# Designing a minibinder for the SUKH-4 immunity protein

The target is the SUKH-4 immunity protein of a toxin-antitoxin system from Actinomycetes.

Target sequence: MNQKTLRLVGYWDDPSAPDGWPDVHAFLADNLPSEERDAVAAYLRSGTVFVASAGFSICRLCGVLNGSTELTDGEHFVWPEGLGHYVESHNVRLPAEVLEVARRGAARPVDPFAFERALFETHELTIEERWWRSLPATDNQSA

Starting binder, the first reference: REKLFTDEIVAAVTAFVEENEDFVRRYLESVPPEFVVEVAGEEVVIRLRFVPSRGKFIISSARPA

Here is the predicted structure of the unmutated complex.
Amino acid sequence: MNQKTLRLVGYWDDPSAPDGWPDVHAFLADNLPSEERDAVAAYLRSGTVFVASAGFSICRLCGVLNGSTELTDGEHFVWPEGLGHYVESHNVRLPAEVLEVARRGAARPVDPFAFERALFETHELTIEERWWRSLPATDNQSA
Amino acid sequence: REKLFTDEIVAAVTAFVEENEDFVRRYLESVPPEFVVEVAGEEVVIRLRFVPSRGKFIISSARPA
């Protein structure tokens, strides 16, 4: 049986509750091309909501509520609904792996109940957090 | 079996979990249960999961009672 692994994207450090997530300020781009921003934002918007967290996310940069739901494309990534806000409103540049998938177009439809079962009950799916947590140390501008 | 994740429902569930964290954690260890919470005078049936790696509760479904 093939076990599929998706990568977590878009959790950010909160100094009041450190959890080892990346600092969003390290992802701010001076010159994010509008084509890249728009492609990534559209991809993120096209995801399927499959669960919510008990709690609301707050934008680390401007303080707006960023919602509580989690989205996926079923194949590559899982992300919080507020990630699009960072891309669209704050020129946050996501890793090239996300851009590559986003340029293929909108996420395909996902059955959110089957996805949830595969993740939490059967474990046919897993979410890998280590890739996201390792950024931007491997892609940092000073490195 | 619905995924009705309105802000009002999420807020009510968040408060419920924060006020009853130890009870909910221990209960969820035995059976993945449905809970009834009241949201703006209406009963909502929710299903919770605990994700130990993130130390967080997940609302996996929410529907009117």

All structures and binding outcomes here are computed rather than measured.

## 1. What does Ser60Tyr do in the binder's third strand?

Predicted affinity stays about the same, so the reference stands. Serine hydrogen-bonds to target Glu116, whereas tyrosine rests against Glu116 and Phe120 without that bond. The added packing may simply offset the lost polar contact.

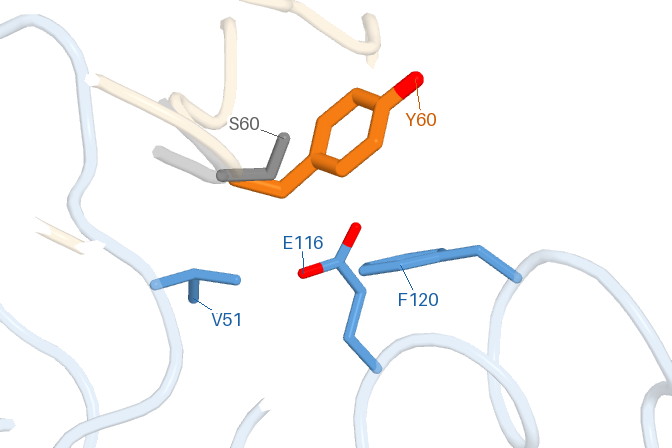
Ser60Tyr, with the old side chain gray, the new one orange, and target Val51, Glu116 and Phe120 blue. In every panel, a dashed line is a polar contact in that particular model; some don't hold up in repeat predictions, and the text doesn't count them.

## 2. How does Ala11Phe/Ser60Arg fare?

The calculation disfavors the pair. In the reference, Ala11 on the binder's helix touches target Phe56, and binder Ser60 bonds to target Glu116. The variant cannot be placed reliably on the target, so its contacts offer no explanation.

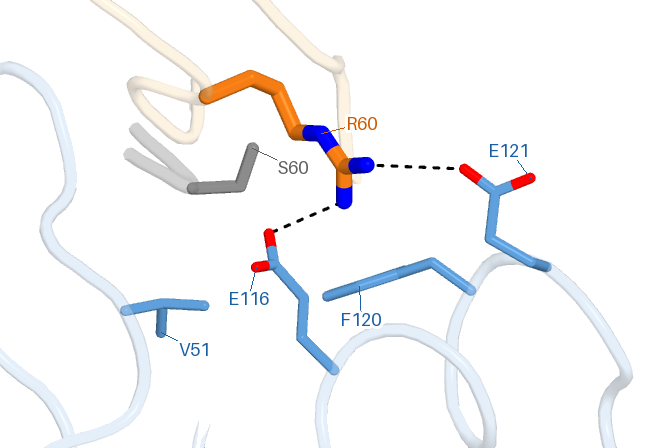
Ser60Arg beside target Glu116, Phe120 and Glu121.

## 3. What follows from Arg49Pro/Arg54Asp?

Predicted affinity decreases. Arg49, in the binder's second strand, forms salt bridges with target Glu116 and Glu121, and binder loop residue Arg54 forms one with target Glu129. The variant's binding geometry is uncertain. Proline could disturb the strand and aspartate could repel Glu129, but neither effect is isolated.

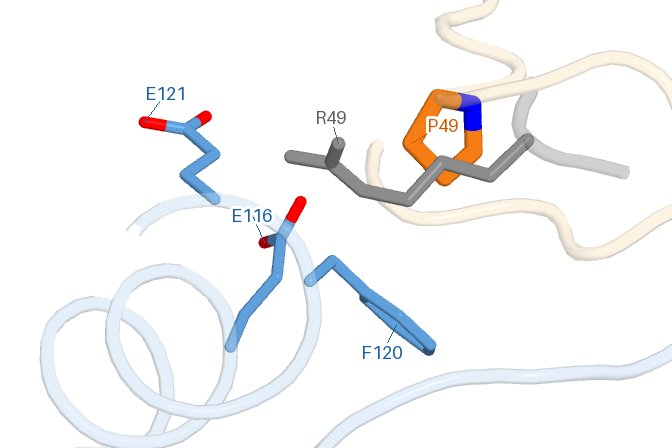
Arg49Pro with target Glu116, Phe120 and Glu121.

## 4. What happens with Arg49Tyr?

Predicted affinity increases, and this design becomes the reference. Tyrosine gives up arginine's salt bridges, keeps the contact with target Phe120 and hydrogen-bonds to Glu121. Binder Arg47 now pairs with that glutamate, while binder Ser53 and Arg54 reach target Glu129 and Trp21, respectively. An aromatic ring plausibly suits Phe120, with a nearby arginine supplying the charge.

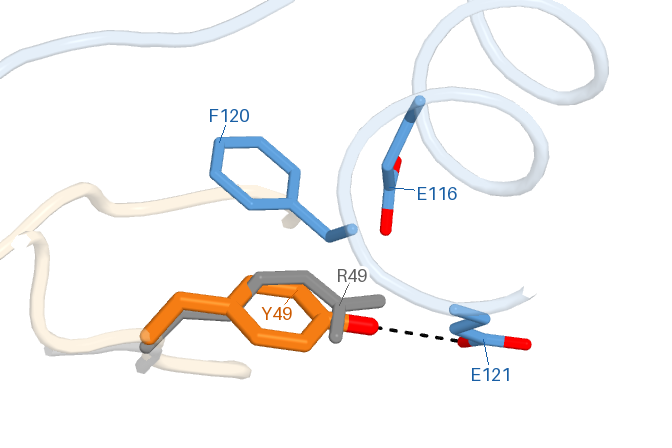
Arg49Tyr with target Glu116, Phe120 and Glu121.

## 5. How does Tyr49Gln/Lys56Ala compare?

It is disfavored by the calculation. Glutamine still touches target Phe120 but lacks the bond to Glu121. In the binder's third strand, alanine loses lysine's hydrogen bonds to target Tyr11 and Ser53 and its salt bridge with Glu70. Either replacement could be responsible.

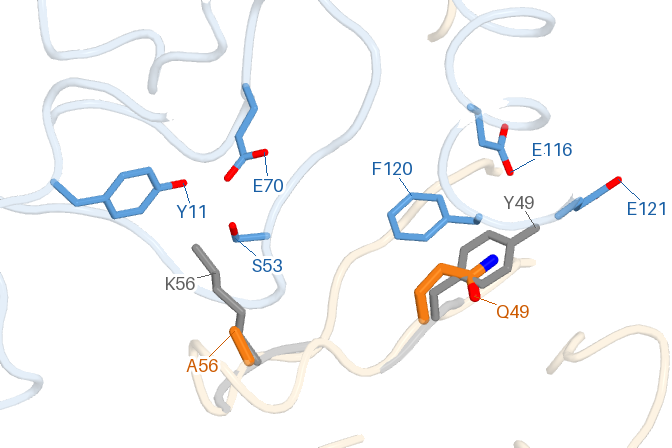
Tyr49Gln/Lys56Ala among target Tyr11, Ser53, Glu70, Phe120 and Glu121.

## 6. What about Lys56His alone?

Predicted affinity decreases. Histidine lies against target Tyr11 but reproduces neither lysine's hydrogen bonds nor its bridge to target Glu70. This polar site appears to need lysine's reach and positive charge.

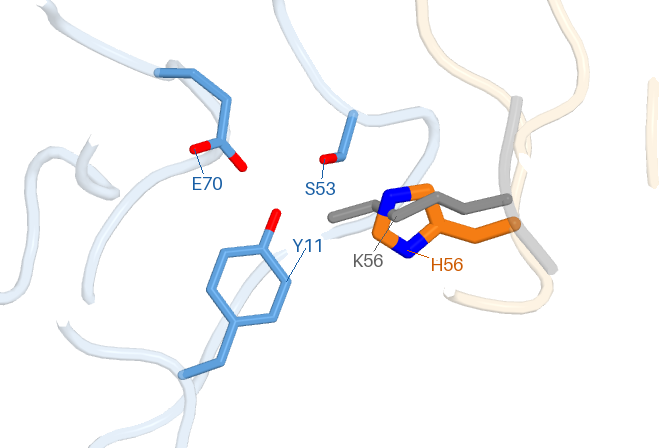
Lys56His beside target Tyr11, Ser53 and Glu70.

## 7. What is the effect of Ile58Arg in the same strand?

The calculation strongly disfavors it. Isoleucine sits against target Val51, Ser53 and Phe120. Arginine loses Phe120 and bonds to target Ser53 and Glu70, while binder Lys56 loses its hydrogen bonds to target Tyr11 and Ser53. Arginine seems to compete for partners that lysine already serves.

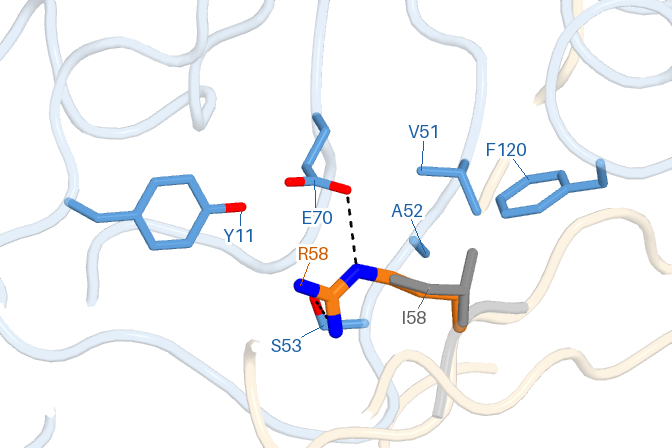
Ile58Arg among target Tyr11, Val51, Ser53, Glu70 and Phe120.

## 8. What does Val10Leu do in the binder's helix?

Predicted affinity decreases sharply. Valine fits against target Phe56 and Ser68, but leucine only grazes them and Ala52. Binder Phe5 and Asp7 also lose contact with target Thr69 and Phe56, respectively, suggesting that the longer side chain unsettles a close fit.

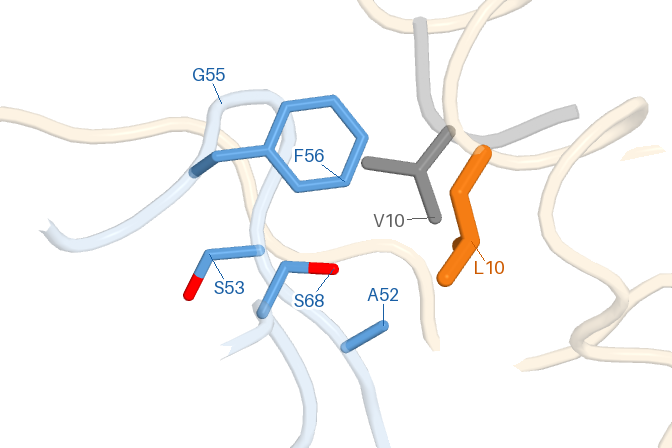
Val10Leu near target Ala52, Phe56 and Ser68.

## 9. How does the binder loop replacement Ser53Arg fare?

It is disfavored by the calculation. Serine's hydrogen bond to target Glu129 gives way to a glancing contact, and binder Arg54 stops packing against target Tyr11, Trp21 and Glu129, though it gains a bridge to Glu70. Placing a positive charge near a glutamate does not guarantee that they pair.

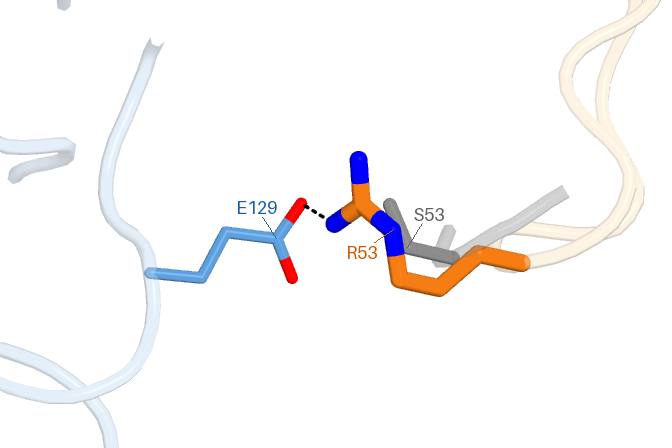
Ser53Arg beside target Glu129.

## 10. What comes of Ser61Asp in the third strand?

The calculation favors it, and Asp61 joins Tyr49 in the reference. Serine has no lasting target contact, and aspartate only brushes target Phe113 and Glu116. Binder Ser60 gains contact with target Phe120, but binder Arg47 and Tyr49 lose their links to target Glu121. These contacts do not clearly explain the gain.

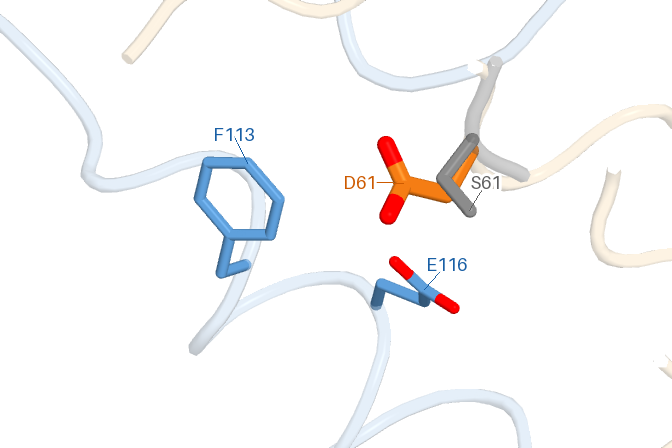
Ser61Asp near target Phe113 and Glu116.

## 11. What happens with Ser53Glu/Asp61Val?

Predicted affinity decreases greatly. Neither new side chain holds a target contact, so binder Ser53's hydrogen bonds with target Glu129 and Arg133 disappear. Repulsion from Glu129 is plausible, although valine may contribute too.

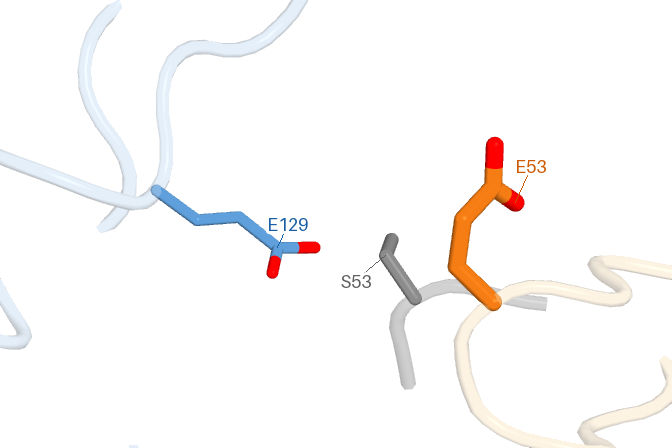
Ser53Glu beside target Glu129.

## 12. What does Arg47Lys do in the second strand?

Predicted affinity is essentially unchanged, and the reference keeps arginine. Lysine preserves the salt bridge to target Glu116 and adds one to Glu121, while binder Ser60 loses target Phe120. Either positive side chain seems adequate.

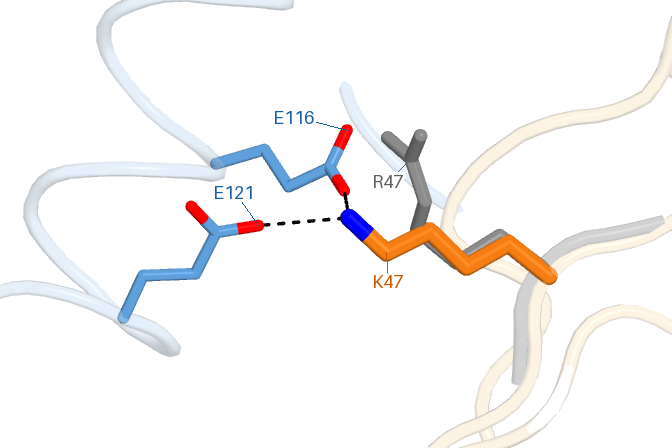
Arg47Lys with target Glu116 and Glu121.

## 13. How does Phe5Trp/Val17Pro compare?

The pair is strongly disfavored by the calculation. Phe5, in the binder's opening loop, lies against target Val49, Val51, Ala52 and Thr69, and tryptophan loses Val49. Proline removes binder Val17's faint contact with target Ala54 and, lacking a backbone NH, may distort the helix. The two effects cannot be separated.

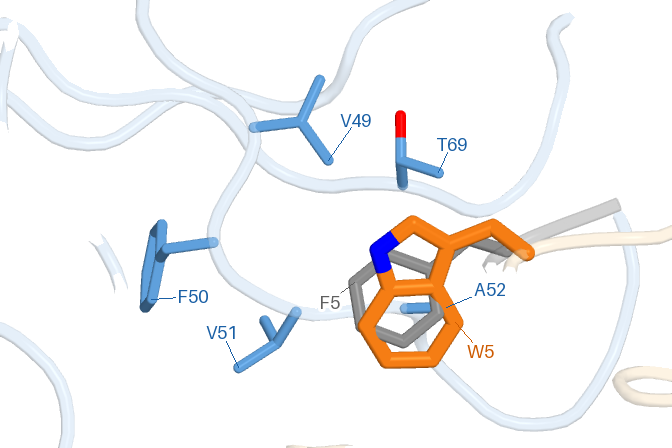
Phe5Trp among target Val49, Val51, Ala52 and Thr69.

## 14. What about Ala11Leu in the helix?

Predicted affinity holds roughly level, so alanine stays. Both side chains touch target Phe56, and the extra hydrophobic bulk finds no new partner.

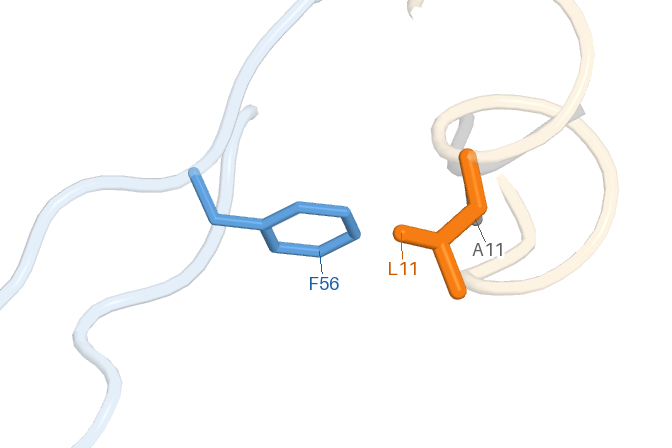
Ala11Leu beside target Phe56.

## 15. What follows from Arg54Tyr/Asp61Phe?

The result is a large decrease in predicted affinity. Tyrosine hydrogen-bonds to target Glu129 but loses arginine's salt bridge there and its contacts with target Tyr11 and Trp21. Neighboring binder Ser53 loses its hydrogen bonds, while the new phenylalanine settles against target Phe113. Disruption of the loop is a likely cause, though removing binder Asp61 may also matter.

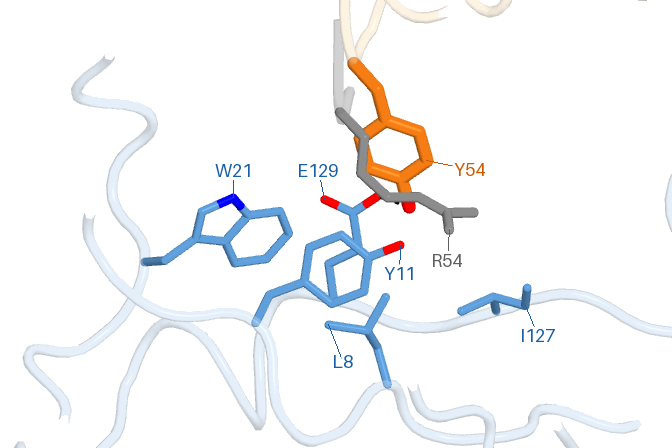
Arg54Tyr among target Tyr11, Trp21 and Glu129.

## 16. What is the effect of Tyr49Glu?

The calculation strongly disfavors it. Like tyrosine, glutamate touches target Phe120, but it brings a negative charge close to target Glu116. Repulsion and the loss of the aromatic ring probably both count against it.

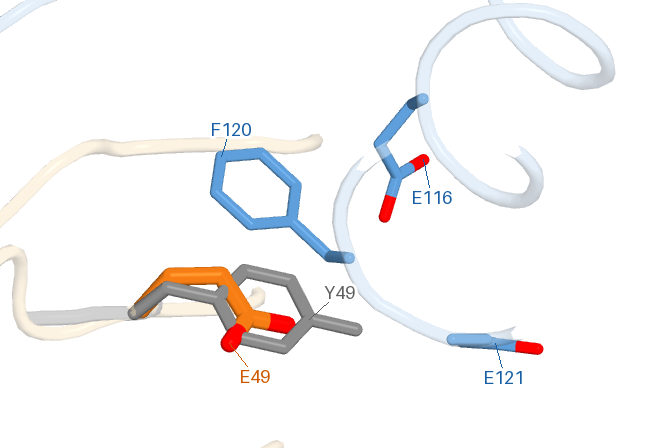
Tyr49Glu with target Glu116, Phe120 and Glu121.

## 17. How does Val37Leu/Val51Ile fare?

Predicted affinity increases, and both replacements are kept. Position 37, in the binder's first strand, has no stable target contact before or after. In the second strand, isoleucine packs against target Phe120, which valine only skims, while binder Ile59 loses target Ala54. Fuller coverage of Phe120 may explain the gain, but neither replacement is tested alone.

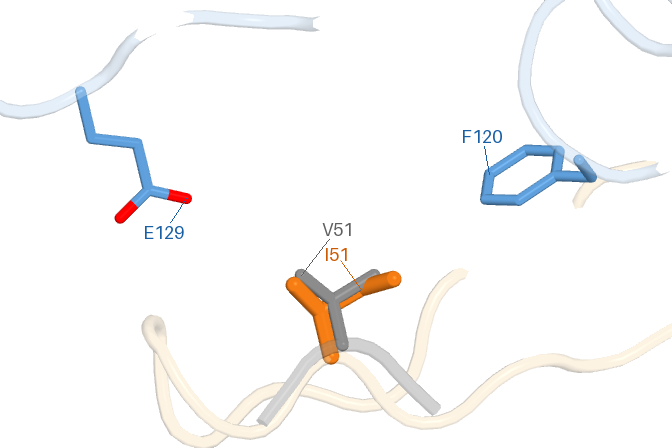
Val51Ile near target Phe120 and Glu129.

## Which design comes out best?

The design carrying Val37Leu/Arg49Tyr/Val51Ile/Ser61Asp is strongly favored by the calculation over the start, and its interface is predicted with confidence.

Final sequence: REKLFTDEIVAAVTAFVEENEDFVRRYLESVPPEFVLEVAGEEVVIRLYFIPSRGKFIISDARPA

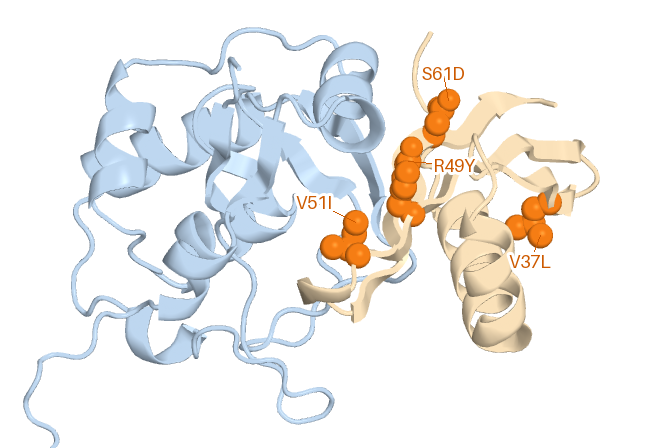
The final complex, with the target pale blue, the binder pale orange and side chains that differ from the start as orange spheres.

## What does this target want from a binder?

The predictions favor a binder strand paired with the target's backbone, with binder Phe57 and Ile59 hydrogen-bonding to target Ala54 and Ala52. Alongside it they favor closely fitted hydrophobic side chains: binder Phe5 and Ile58 against target Val51, and binder Val10 against target Phe56. Target Phe120 appears best served by an aromatic ring at binder position 49, possibly helped by isoleucine at 51.

Positive side chains at binder positions 47, 54 and 56 meet target Glu116, Glu129 and Glu70, respectively, and a small hydrogen-bonding serine suits binder position 53. Aspartate is favored at binder position 61 for unclear reasons, while Ala11Leu, Arg47Lys and Ser60Tyr make little difference.

The predictions argue against giving the binder leucine at 10, glutamate at 49, histidine at 56, or arginine at 53 or 58. Prolines in its helix or strands also look risky, though they are tried only alongside other replacements.